The surface this nanobody covers, on a DUF2294 domain-containing protein from Cyanophyceae, is mostly helical. Leucines and isoleucines give it a hydrophobic character, with glutamates, glutamines and a loop arginine alongside them.

Target sequence: MTEESPTRGQAERMLAQRIQALYKEQLGQRPERITCQFFDEKLAIVLEKIVTPVEQLLLETDRQALAQQLRLEIDEAIQHQLVALIQEIAGVSVKSALIKTELTHDYSGLIVLLSNVPYVRDPLTIPKVKKEKVSDRDNDE

Starting nanobody (VHH): QLQLVESGGGLVQAGGSMRLSCAASRNDGILFWGWHRQAPGKQRELVAKIVYKLTTYADSVKGRFTISRDNTKNTVYLQMNSLKVEDTAVYYCAAFVAVDGRTYWGQGTQVTVSS

Predicted starting complex, target first:
């Protein structure tokens, strides 16, 4: 069925969808928006609206330090599974991944160093007519 | 206040399996659970941790041990397979409670792996 590698845009969308599913399965809710972008041998990921109900309650009751501690545990644990997904989709190994969550602005960011450029096809040879895909191509990022 | 009771320890032959259980006296907002162990003469070390469904394992037990939880029973489990003599230790259950900002510990259960 998948006899050829995905385009860069397809890999980015597949990764975002898989991450949505991972967060839903593991934390009971999914981020509102996930943006993934490969560039050279690197990957950037932004996850928006990731604060869990328990974390929100802690923030609302002036327990910010505890909310941060809980988030550190979540991010540490989920990073292993994120790395596995990234390697599966990108077709190359991950050398290093950094994750940071900003609870007050409700987002997480990852910067990932890959062992090589991802195993994807050149997106310039596959024209697409889609809102998100066209925007990525038009914006050159 | 919050009490944690481990069970399931004992003597097992190398290569064997064992399942530890830890029950909390009540559900007081436990955010995450862990299993730790302390071998004679050594420092207590993390074995496995679970937050929501996310799990983390020490390298020495990865692939052999599985942590899981049952929120309806306020219980965490540690399934230990392919046991080695080096797994011999007292195993402690831990639970972190947000409202207290504290980790609560069980009394420990002895696991002895014979060659």
């Amino acid at each position: 069925m998948t006899e050829e590698s995905p385009t860069r845009g397809q890999a980015e969308r597949m990764l975002a969808q898989r991450i949505q599913a991972l967060y839903k399965e593991q934390l009971g809710q999914r981020p509102e928006r996930i943006t993934c972008q490969f560039f050279d041998e690197k990957l950037a990921i932004v996850l928006e609206k990731i604060v869990t109900p328990v974390e929100q309650l802690l923030l609302e009751t002036d327990r910010q330090a505890l909310a941060q501690q809980l988030r550190l545990e979540i991010d540490e644990a989920i990073q292993h599974q994120l790395v596995a997904l990234i390697q599966e989709i990108a077709g190359v190994s991950v050398k290093s991944a950094l994750i940071k969550t900003e609870l007050t602005h409700d987002y997480s960011g990852l910067i990932v160093l890959l062992s090589n450029v991802p195993y994807v096809r050149d997106p310039l040879t596959i024209p697409k007519v889609k809102k998100e895909k066209v925007s990525d191509r038009d914006n050159d990022e | 206040q919050l009490q944690l009771v481990e069970s399931g320890g004992g003597l097992v032959q190398a290569g064997g399996s064992m399942r530890l259980s830890c029950a909390a006296s009540r559900n007081d907002g436990i955010l995450f659970w862990g299993w730790h162990r302390q071998a004679p003469g050594k420092q207590r070390e993390l074995v496995a941790k679970i937050v929501y469904k996310l799990t983390t394992y020490a390298d020495s037990v990865k692939g052999r041990f599985t942590i899981s939880r049952d929120n309806t029973k306020n219980t965490v489990y540690l399934q230990m397979n392919s046991l080695k003599v080096e797994d011999t230790a007292v195993y402690y259950c831990a639970a972190f409670v947000a409202v207290d900002g504290r980790t609560y510990w069980g009394q420990g259960t002895q696991v002895t792996v014979s060659s």

Every structure and outcome here comes from a computational prediction, and none from an experiment. Residues are numbered sequentially along each chain, without an antibody numbering scheme. Each variant is made from the running best, initially the starting nanobody, and is compared with it.

The predicted effect of K53T on affinity is strongly detrimental. In the binder's CDR2, Lys53 forms a salt bridge with target Glu25 and lies against target Gln26, their backbones hydrogen bonded. The variant cannot be placed reliably, but a short, neutral threonine would presumably give up both the charge pairing and some packing.

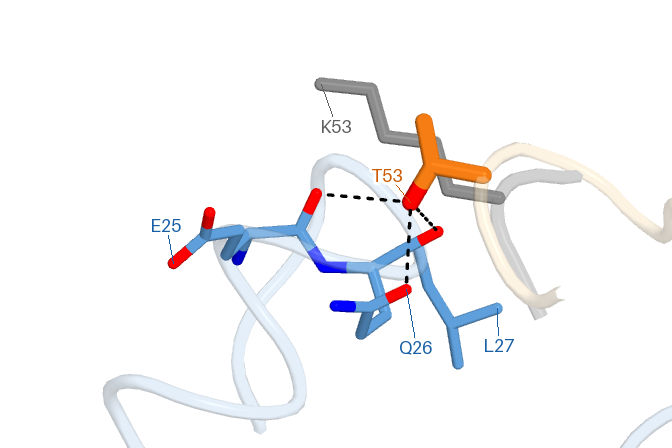
K53T near target Glu25, Gln26 and Leu27, with the old side chain gray, the new one orange and target residues blue. Dashes in these pictures mark polar contacts in a single prediction; only those that persist from model to model count as bonds in the text.

Swap in F32R and the modelled binder ends up far weaker. Phe32, in CDR1, rests against target Glu73. Arginine might seem a natural partner for a glutamate, yet no dependable binding arrangement emerges, which suggests that the ring's fit matters more than an opposite charge.

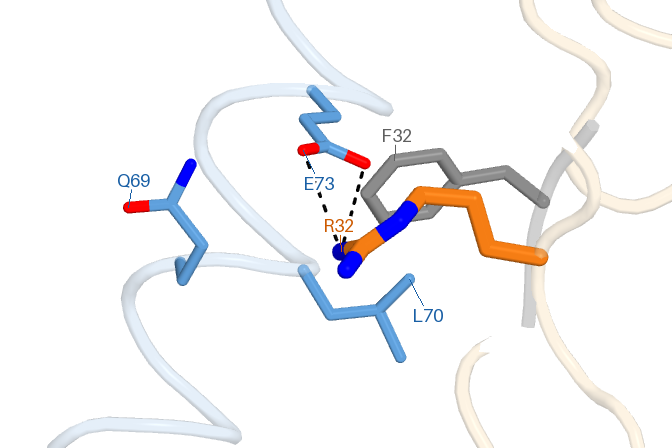
F32R beside target Gln69, Leu70 and Glu73.

With G101V, the binder is expected to bind less tightly. Gly101 in CDR3 only grazes target Arg63 and Leu66, and the variant's placement is uncertain, so contacts do not explain the loss. The loop may need glycine's small size or backbone freedom.

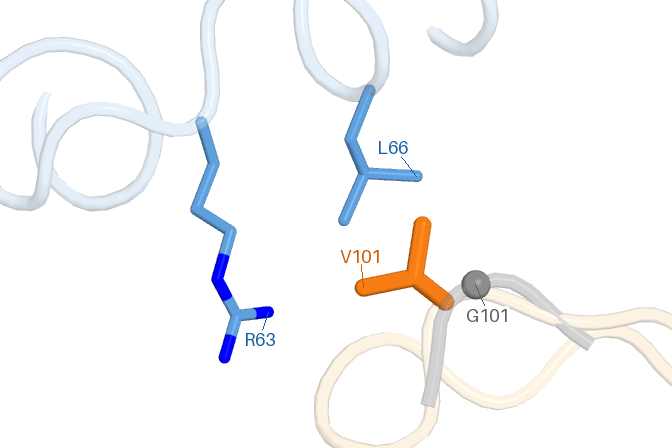
G101V with target Arg63 and Leu66.

For V51F, the model expects binding to fall sharply. Val51 in CDR2 sits against target Glu73 and Ile74. Phenylalanine is also hydrophobic, but it yields no convincing complex, probably because the ring needs more room than the helix leaves.

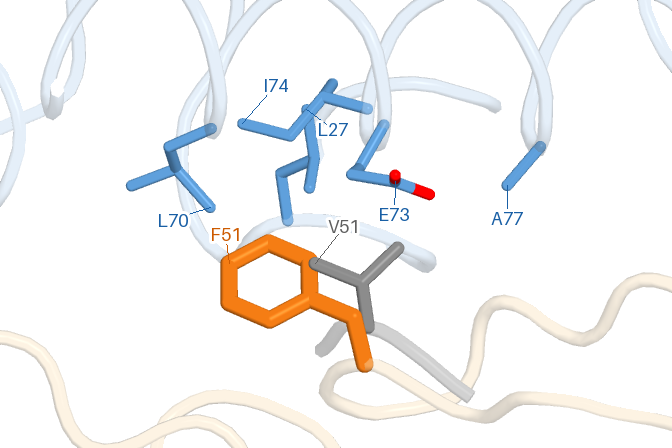
V51F among target Leu27, Leu70, Glu73, Ile74 and Ala77.

Next is L31Y, predicted to give a looser binder than the running best. Leu31 in CDR1 makes a nonpolar contact with target Leu70. Where tyrosine would settle is unclear, though its rigid ring and polar hydroxyl plausibly suit that spot less well.

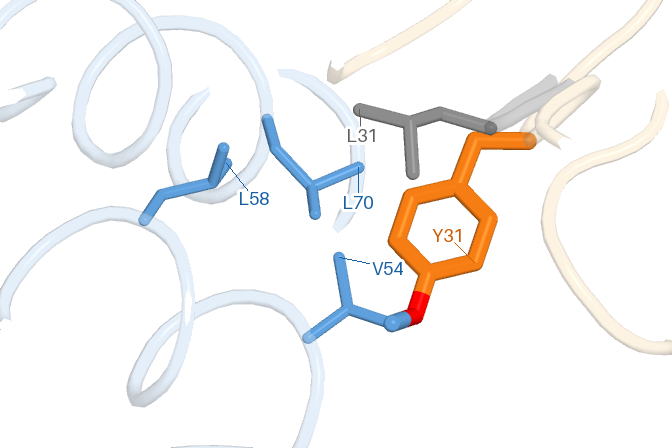
L31Y near target Val54, Leu58 and Leu70.

After L54F, computed binding is greatly reduced. Leu54 in CDR2 nestles among target Gln26, Leu27, Ile74, Ala77 and Ile78. The variant has no trustworthy docked position, and a likely reason is that this largely hydrophobic niche fits leucine but is crowded by a ring.

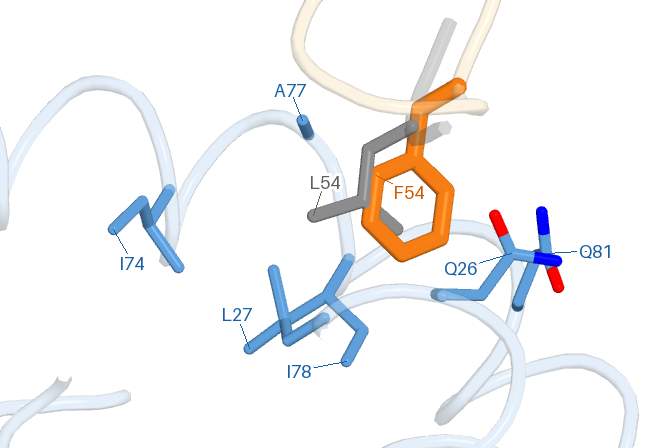
L54F among target Gln26, Leu27, Ile74, Ala77, Ile78 and Gln81.

From T56W, essentially no effect on affinity is expected. Thr56 in CDR2 just reaches target Ala77 and His80, whereas tryptophan lies against both and against Glu76. Added contact evidently need not bring a benefit, and the starting nanobody remains the running best.

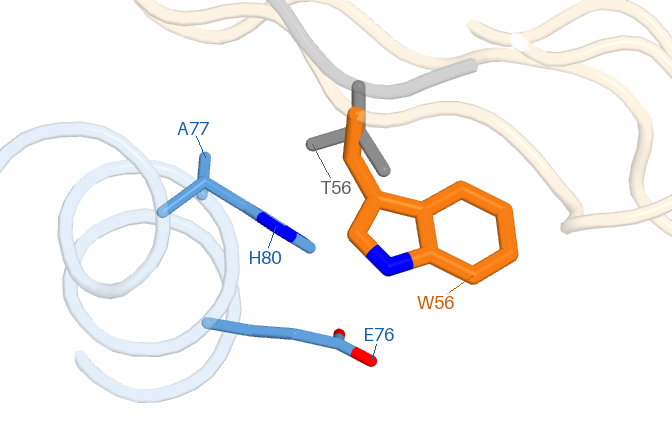
T56W alongside target Glu76, Ala77 and His80.

Swap in V51R and the binder ends up much weaker in the prediction. Where binder Val51 fits against target Glu73 and Ile74, arginine produces no credible complex, despite the acidic residues nearby. As with phenylalanine, the side chain is probably too large for the space.

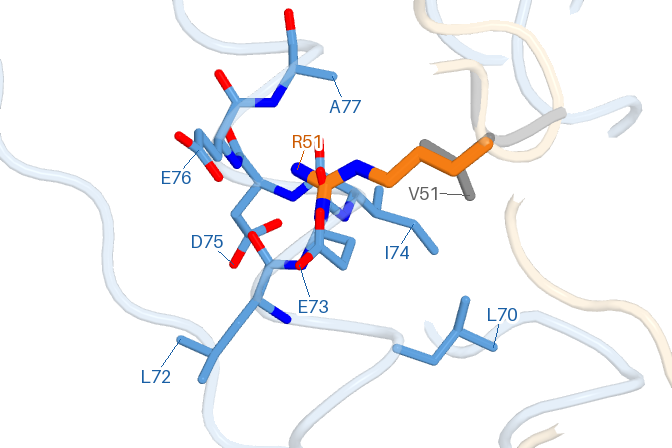
V51R laid onto the earlier design's pose, with target Leu70, Glu73, Ile74, Glu76 and Ala77 among the residues drawn.

With D100Q, the binder is expected to bind more tightly. Asp100 in CDR3 brushes target Arg63, while glutamine has no consistent partner. Elsewhere, binder Leu54 loses its contact with target Leu27. These changes do not explain the gain, although shedding a negative charge might help near a surface with several glutamates. D100Q is carried forward.

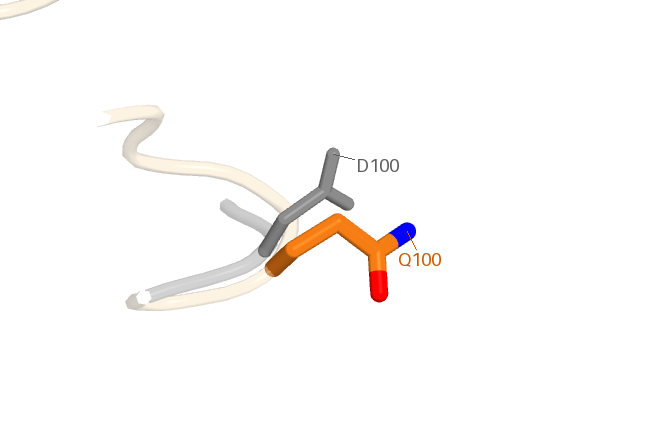
D100Q, with no target residue close enough to be drawn.

For K53H, the model expects binding to fall. In the running best, Lys53 shows steady contact only with target Gln26. Histidine keeps this and makes a backbone hydrogen bond to the same residue, so no lost contact accounts for the decline. As with threonine, the missing feature may be a long, positive side chain near target Glu25.

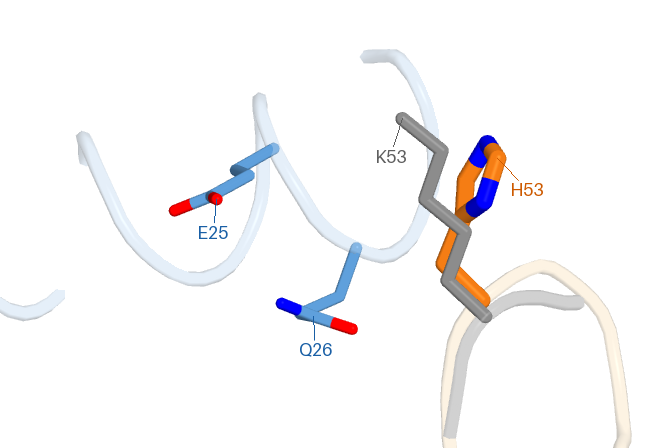
K53H beside target Glu25 and Gln26.

Next is Y52F, predicted to give a looser binder than the running best. Tyr52 in CDR2 leans on target Leu27 and Ile74 and hydrogen bonds to target Thr52. Phenylalanine preserves the nonpolar contacts, and binder Leu54 regains target Leu27, but the hydrogen bond disappears. Since the mutation removes only a hydroxyl, that bond is the likely source of tyrosine's advantage.

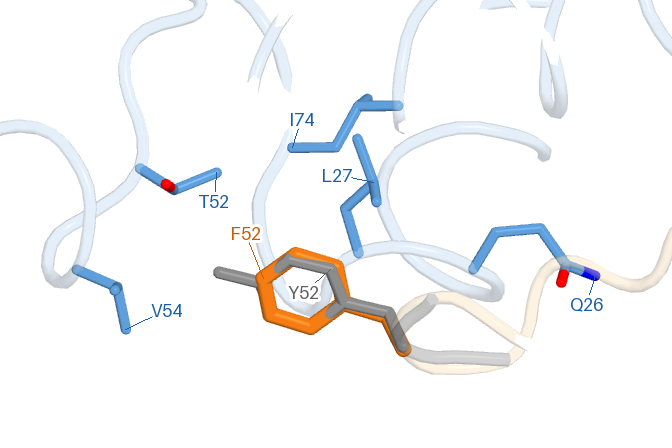
Y52F with target Gln26, Leu27, Thr52, Val54 and Ile74.

After A98M, computed binding is improved. Ala98 in CDR3 engages target Arg63 through a backbone hydrogen bond. Methionine retains it and extends to target Leu58, probably covering hydrophobic surface that alanine is too short to reach. The running best becomes A98M+D100Q.

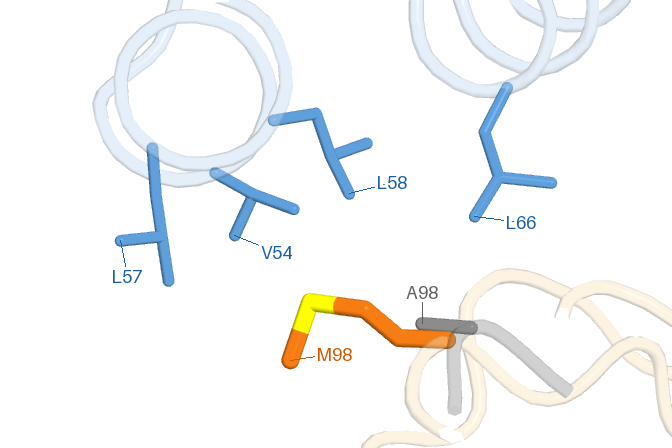
A98M near target Val54, Leu57, Leu58 and Leu66.

The predicted effect of F96K on affinity is beneficial. Phe96 in CDR3 lies against target Leu66 and Gln69. Lysine still contacts Leu66 and now hydrogen bonds to Gln69, while binder Phe32 gains contact with target Leu70. A hydrocarbon stem with a polar tip seems well matched to this mixed patch. F96K joins the running best.

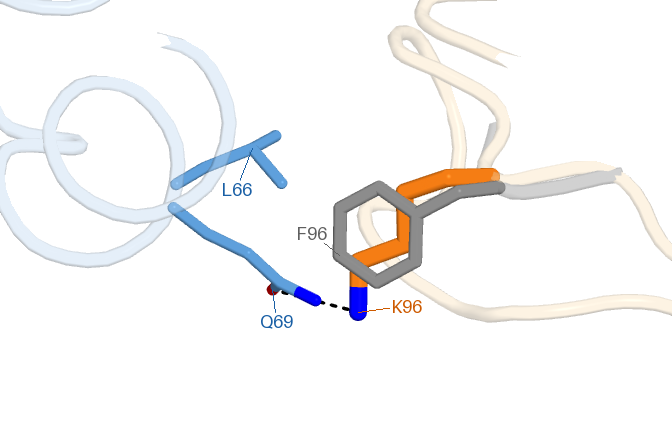
F96K beside target Leu66 and Gln69.

Swap in F32Y and the modelled binder ends up far weaker. Binder Phe32 now touches target Leu70 and Glu73, and adding a hydroxyl leaves the model unable to seat the nanobody with confidence. Together with the arginine result, this suggests a snug site that tolerates little extra length or polarity.

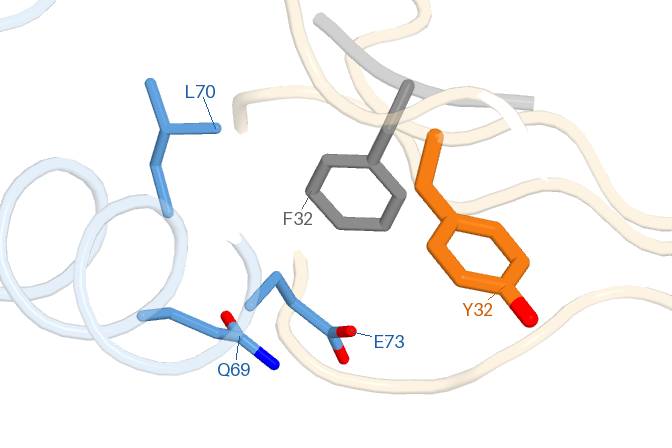
F32Y with target Gln69, Leu70 and Glu73.

With V99A, the binder is expected to bind about as tightly as the running best. Val99 in CDR3 makes a backbone hydrogen bond to target Arg63, which alanine merely skims. Neither that bond nor the larger side chain appears essential, but with nothing gained, valine stays.

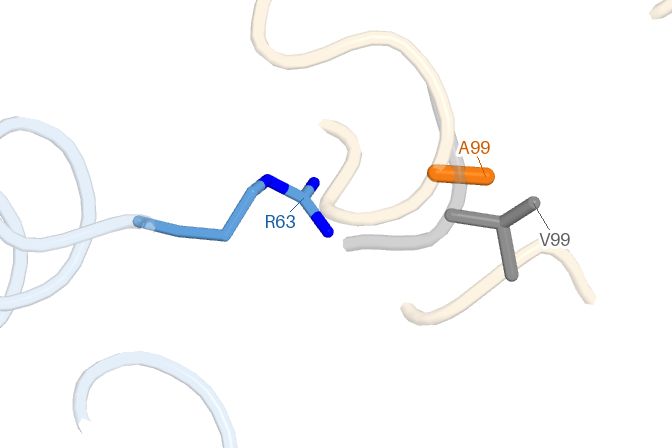
V99A next to target Arg63.

For M98E, the model expects binding to fall steeply. In the running best, Met98 covers target Leu57 and Leu58 and keeps its backbone bond to Arg63. The variant's binding geometry is unresolved, but glutamate would bring a charge against those leucines, probably at a desolvation cost that the nearby arginine cannot repay.

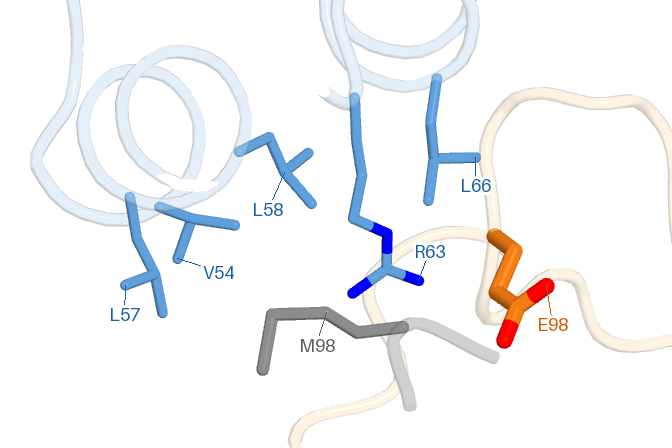
M98E laid onto the earlier design's pose, with target Val54, Leu57, Leu58, Arg63 and Leu66.

The overall best design is F96K+A98M+D100Q. It is predicted to bind far more tightly than the starting nanobody, and its interface is modelled with confidence.

Final sequence: QLQLVESGGGLVQAGGSMRLSCAASRNDGILFWGWHRQAPGKQRELVAKIVYKLTTYADSVKGRFTISRDNTKNTVYLQMNSLKVEDTAVYYCAAKVMVQGRTYWGQGTQVTVSS

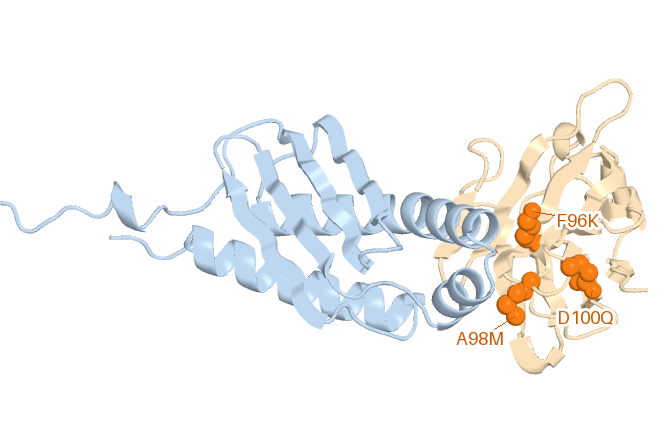
The whole final complex, with the target pale blue, the binder pale orange and the side chains that differ from the start as orange spheres.

Against this target, the predictions favor a closely fitted hydrophobic core from CDR1 and CDR2, with binder Leu31 and Phe32 against target Leu70, and binder Val51 and Leu54 around target Ile74. They also favor polar partners around that core: binder Tyr52 with its hydroxyl for target Thr52, and binder Lys53 with its positive charge near target Glu25. Binder Lys49 pairs with target Glu73 and Glu76, though no variant tests it.

In CDR3, they favor a long nonpolar side chain at 98 to cover target Leu57 and Leu58, lysine at 96 to span target Leu66 and Gln69, glutamine over aspartate at 100, and glycine over valine at 101. Binder positions 56 and 99 tolerate the one change tried at each. The predictions count against larger side chains at 31, 51 and 54, added length or polarity at 32, and a negative charge at 98.